# Mutating a nanobody against a DUF1415 domain-containing protein

The target, a DUF1415 domain-containing protein from Gammaproteobacteria: MNSDEPFIRATQAWLTSIIIAHNICPFAKREQERGSIRFSVEQQTDIETCLMNLMQECQRLDNDTGIETTLLIYAHAFKSFDDYLDFLAIAEDLLIDQGYEGIYQLASFHPDYYFEGARLDDPENYTNRSPYPMIHLLRETSIDRAVSSYPDVENIPQRNIDLTRTLGLAKLRDLLAACMKP

The starting nanobody, numbered sequentially along its chain: QVQLVESGGGLVQPGGSLRLSCAASGFNIITKSVGWFRQDPGKEREFVAALAGIGGGPAYADSVKGRFTISRDNAKNTLYLQMNNPKPEDTAVYYCARTKSSRIQRGAEDMYYWGQGTQVTVSS

All structures and binding changes here were computed, and none was measured in the lab.

## 1. Ser101Gly

The binder's Ser101, in CDR3, only grazed target Leu88 and Glu92. After Ser101Gly, the binder showed a large predicted gain in affinity over the starting design and became the parent sequence. Gly101 merely brushed Glu92, while binder Lys32 gained a salt bridge to target Glu140. The contacts hardly explain so large a gain, though glycine may have let the loop settle more comfortably.

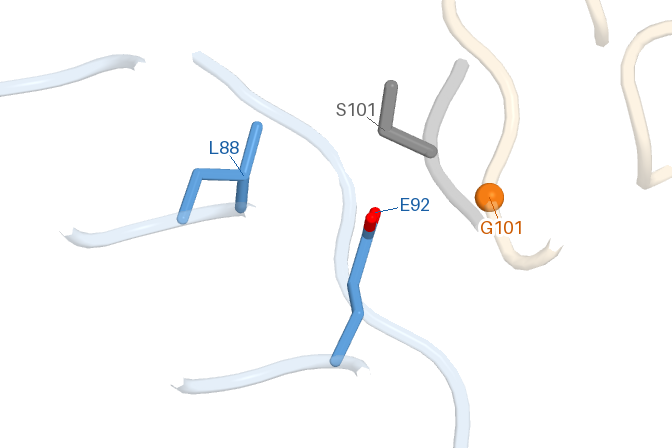
Ser101Gly beside target Leu88 and Glu92, with the old side chain gray, the new residue orange and target residues blue. Only one of the repeated predictions is pictured each time, with dashes for its possible hydrogen bonds; the text goes by what most predictions agree on, which may be fewer bonds.

## 2. Ile30Arg and Lys32Arg

In CDR1, Ile30 lay against target Val147 and Val153, and Lys32 paired with target Glu140. Given both arginines, the binder was expected to bind far worse, and the parent sequence stayed. Arg32 kept the salt bridge, but Arg30 touched only Val147. A charged group may have suited this hydrophobic patch poorly, although neither mutation was tested alone.

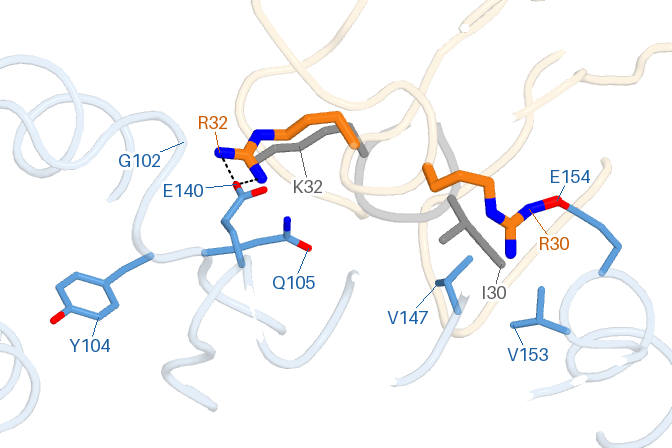
Ile30Arg and Lys32Arg near target Gln105, Glu140, Val147 and Val153.

## 3. Asn28Tyr and Tyr112Glu

Asn28, in CDR1, hydrogen-bonded to target Asp144. Tyr112, in CDR3, rested on target Ile96 and hydrogen-bonded to target Glu101. Set against the parent sequence, the variant was far inferior in predicted binding and was dropped. It could not be placed reliably on the target. Glutamate at 112 would plausibly repel Glu101, but losing Asn28 may also have mattered.

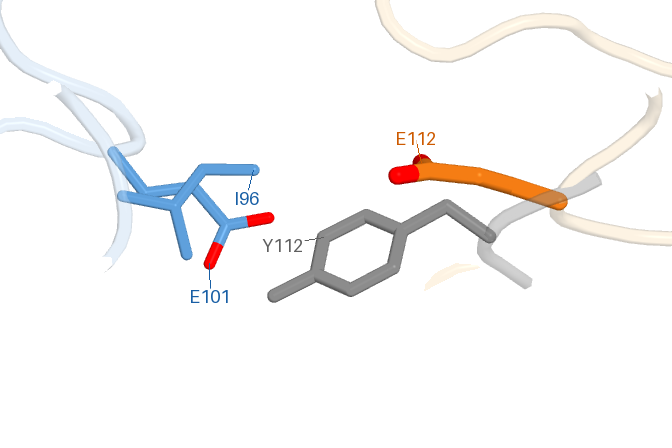
Tyr112Glu with target Ile96 and Glu101.

## 4. Gly56Val and Arg98Ser

Gly56, in CDR2, skimmed target Phe115 and Pro157, while Arg98, in CDR3, formed a salt bridge with target Glu101. The predicted outcome relative to the parent sequence was a large loss, and the pair was discarded. No dependable binding position emerged. Serine could not supply arginine's charge, and valine might have crowded CDR2.

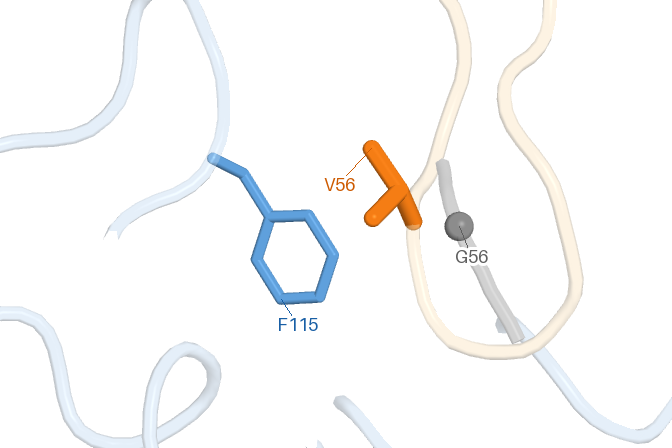
Gly56Val beside target Phe115.

## 5. Gly101Ser and Tyr112Asp

This round restored serine at binder position 101, beside target Glu92, and replaced the tyrosine touching target Ile96 and Glu101. After these mutations, the binder showed a large computed loss in affinity, leaving the parent sequence in place. Its placement was uncertain. Undoing round 1 probably cost something, as might putting one carboxylate beside another.

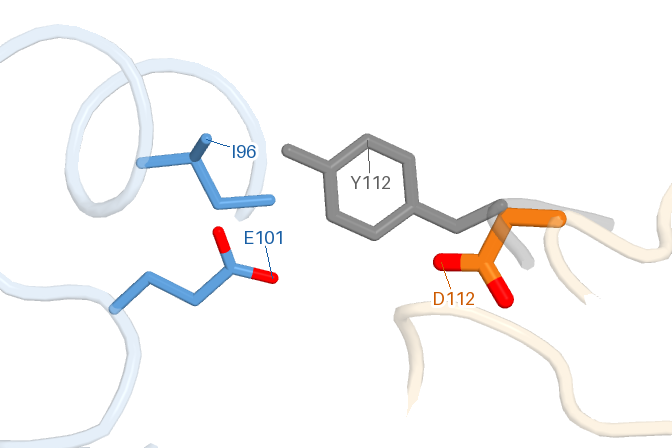
Tyr112Asp with target Ile96 and Glu101.

## 6. Ile104Leu and Tyr112Asp

Ile104, in CDR3, leaned on target Glu116, and Tyr112 again started against target Ile96 and Glu101. Given these mutations, the binder was predicted to bind far worse than the parent sequence, which was kept. Again, no convincing complex formed. An acid at 112 had now accompanied three different mutations with the same result, making it the likeliest cause.

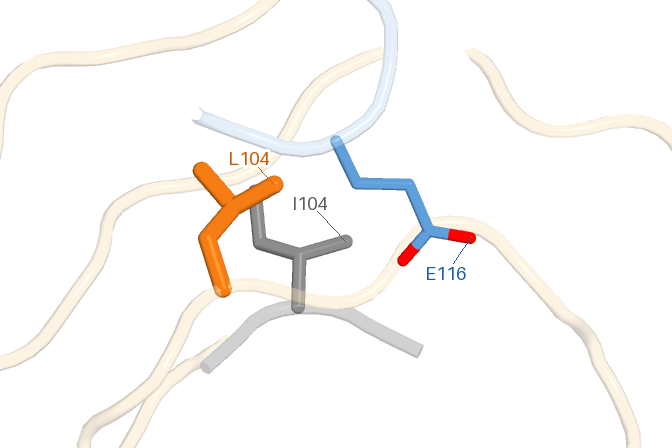
Ile104Leu beside target Glu116.

## 7. Gly55Leu and Ser102Met

Gly55, in CDR2, made only glancing contact with target Phe115, Thr127 and Pro157, as did Ser102, in CDR3, with target Glu92 and Leu106. The variant proved superior in modelled binding and became the parent sequence. Leu55 nestled against target Ile24 and Cys25, and its backbone hydrogen-bonded to target Asn160. Met102 reached target Gln105, Ala107, Leu138 and Ile143. Both larger side chains seemed to cover unused, mostly nonpolar surface, so either could have contributed.

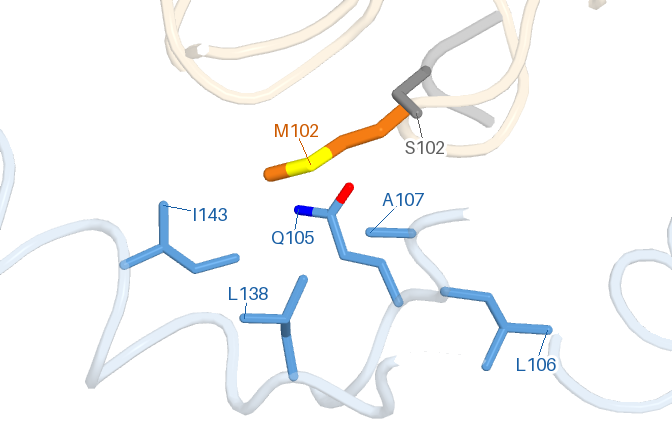
Ser102Met among target Gln105, Leu106, Ala107, Leu138 and Ile143.

## 8. Gly107Asn

Gly107, in CDR3, made a backbone hydrogen bond to target Glu116. Compared with the parent sequence, the predicted outcome was a wash, and the mutation was not kept. Asn107 found no lasting partner, and the binder shifted. New contacts, including a hydrogen bond from binder Asn28 to target Asp144, may have offset those lost.

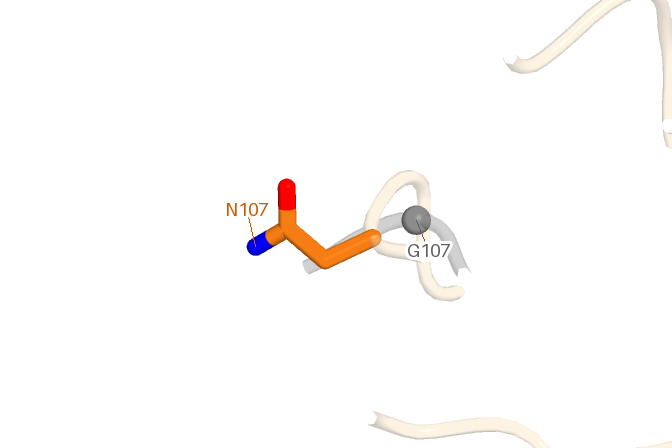
Gly107Asn, with the old binder laid onto the new pose and no target residue near enough to draw.

## 9. Thr31Asn, Lys32Tyr, Ala52Gly and Ile54Val

In CDR1, Thr31 touched target Ile143 and Val147 and made a backbone hydrogen bond to target Gln105, while Lys32 paired with target Glu140. In CDR2, Ala52 met target Phe115, and Ile54 met target Phe27 and Val147. After all four mutations, the binder showed a predicted gain in affinity and became the parent sequence.

Asn31 kept the backbone bond and added hydrogen bonds to target Glu140 and Asp144. Tyr32 hydrogen-bonded to target Gln105, Glu140 and the backbone of Gly102. Val54 lay against target Ile143, and Gly52 had no steady partner. The richer polar network plausibly outweighed the lost salt bridge, but no single mutation could be credited.

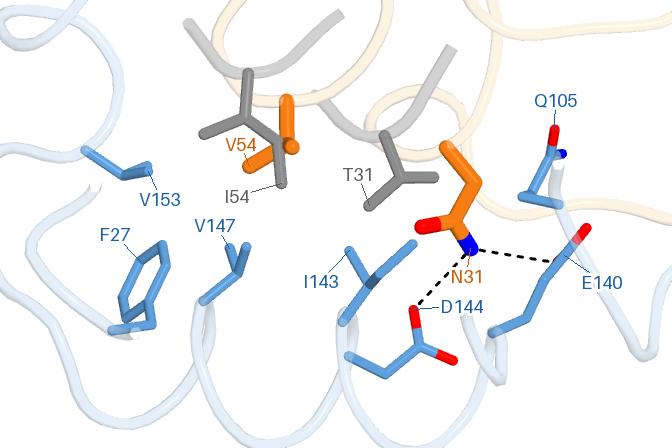
Thr31Asn and Ile54Val near target Phe27, Gln105, Glu140, Ile143, Asp144 and Val147.

## 10. Lys100Leu

Lys100, in CDR3, lay along target Asp93 and Ile96 and formed a salt bridge with Asp93. Given leucine, the binder was expected to bind far worse, so the parent sequence stayed. Leu100 touched target Glu92 and Ile96, but the salt bridge vanished, as did some CDR1 hydrogen bonds. This acidic stretch of helix apparently needed a positive charge as well as a greasy stem.

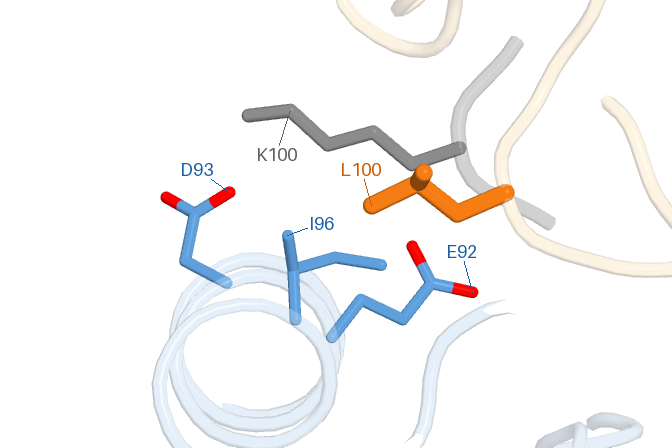
Lys100Leu with target Glu92, Asp93 and Ile96.

## 11. Arg103Pro

Arg103, in CDR3, rested against target Leu85. Set against the parent sequence, the proline variant was far inferior in computed binding and was dropped. Pro103 only brushed target Glu92, Leu106 and Ser108, and binder Tyr32 lost hydrogen bonds. Proline probably lacked the reach to cover Leu85, and its rigid ring may have distorted the loop.

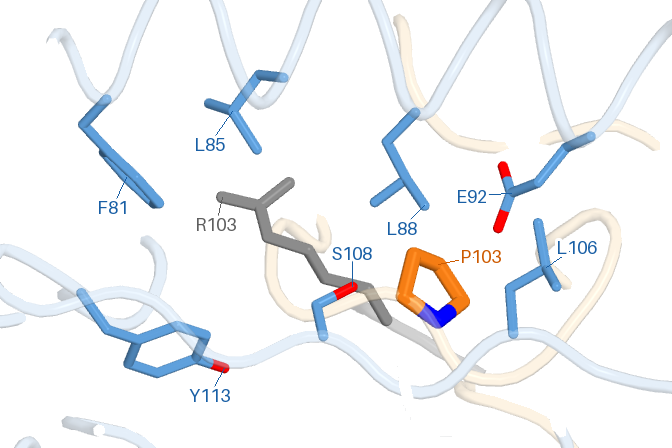
Arg103Pro near target Phe81, Leu85, Leu88, Glu92, Leu106 and Ser108.

## 12. Ile30Val and Arg98Asn

Binder Ile30 touched target Val147, and binder Arg98 paired with target Glu101. The predicted outcome relative to the parent sequence was a loss, and neither mutation was kept. Val30 still met Val147, whereas Asn98 held no steady contact. The missing salt bridge was the more likely cause, consistent with round 4.

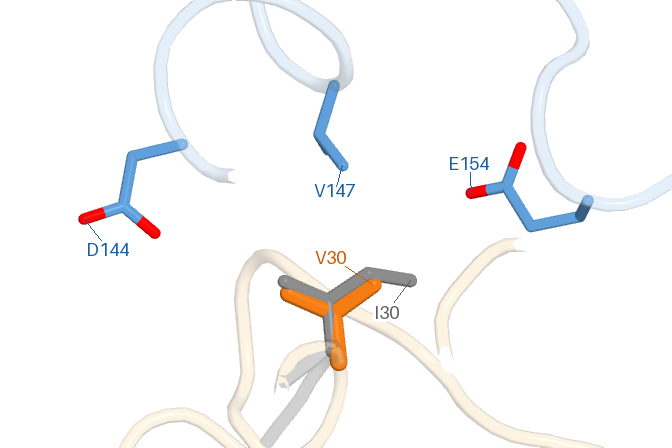
Ile30Val near target Asp144, Val147 and Glu154.

## 13. Met102His and Tyr112His

Binder Met102 lay against target Gln105, Ala107 and Leu138, and binder Tyr112 against target Ile96. With both histidines, the binder showed a modelled loss in affinity, and the parent sequence stood. Those contacts survived, and His102 even hydrogen-bonded to target Gln105, so the local contacts did not readily explain the loss. Polar rings may have suited these largely hydrophobic spots less well.

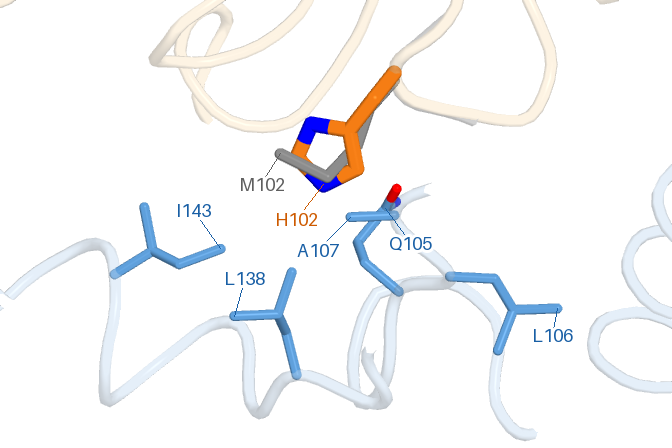
Met102His among target Gln105, Leu106, Ala107, Leu138 and Ile143.

## 14. Gly at 55 and three CDR3 mutations

This round combined Leu55Gly, Arg98Leu, Ile104Pro and Gln105Met. Leu55 had touched target Cys25 and Ile156, Arg98 had paired with target Glu101, and binder Ile104 and Gln105 had grazed target Glu116. The variant was predicted to bind far worse than the parent sequence and was discarded.

The binder shifted. Pro104 reached target Leu85 and Tyr113, and Met105 still grazed Glu116, but Gly55 kept only faint contacts and Leu98 had no steady ones. Losing both a hydrophobic contact and a salt bridge probably outweighed anything gained.

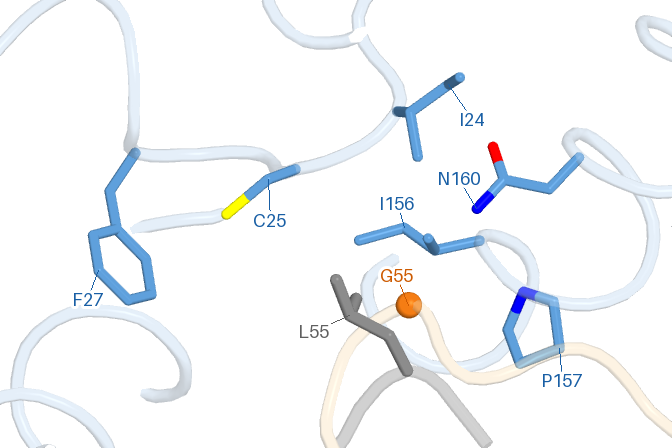
Leu55Gly near target Ile24, Cys25, Phe27, Ile156, Pro157 and Asn160.

## 15. Arg106Leu

Arg106, in CDR3, lay against target Glu116 and made a backbone hydrogen bond to it. Set against the parent sequence, the leucine variant was inferior in predicted binding and was not kept. Leu106 still touched Glu116, but the backbone bond disappeared, along with two of binder Tyr32's hydrogen bonds. Arginine's charge may have helped hold the loop beside this acid.

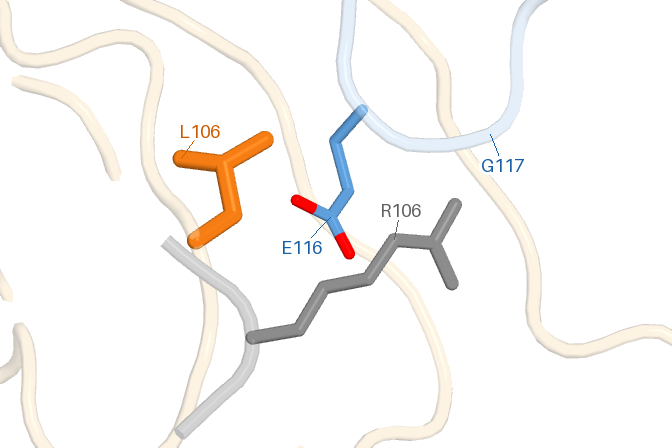
Arg106Leu beside target Glu116 and Gly117.

## What this target wants from a binder

The best design came from round 9 and carried Thr31Asn, Lys32Tyr, Ala52Gly, Ile54Val, Gly55Leu, Ser101Gly and Ser102Met. It was predicted to bind far better than the start, with a confidently modelled interface.

Its sequence: QVQLVESGGGLVQPGGSLRLSCAASGFNIINYSVGWFRQDPGKEREFVAALGGVLGGPAYADSVKGRFTISRDNAKNTLYLQMNNPKPEDTAVYYCARTKGMRIQRGAEDMYYWGQGTQVTVSS

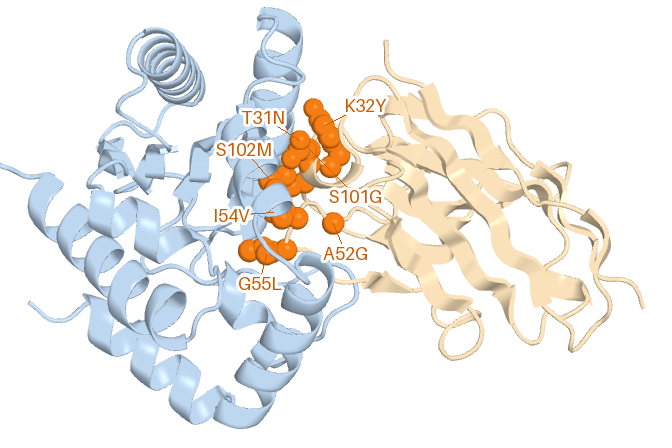
The final complex, with the target pale blue, the binder pale orange and side chains that differ from the start as orange spheres.

The predictions favor positive CDR3 side chains facing the target's acids: Lys100 at Asp93, Arg106 at Glu116 and probably Arg98 at Glu101. They also favor glycine at binder position 101 and the long Arg103 against target Leu85.

Nonpolar surfaces appear to want matching side chains, with binder Leu55 on target Cys25 and Ile156, Met102 on Ala107 and Leu138, Ile30 on Val147, and Tyr112 on Ile96. In CDR1, the predictions favor hydrogen-bonding residues, with Asn28, Asn31 and Tyr32 together engaging target Gln105, Glu140 and Asp144. These preferences are less certain because they rest on combined mutations.

The predictions argue against an acid at binder position 112, proline at 103, and removing the positive charge at 98, 100 or 106.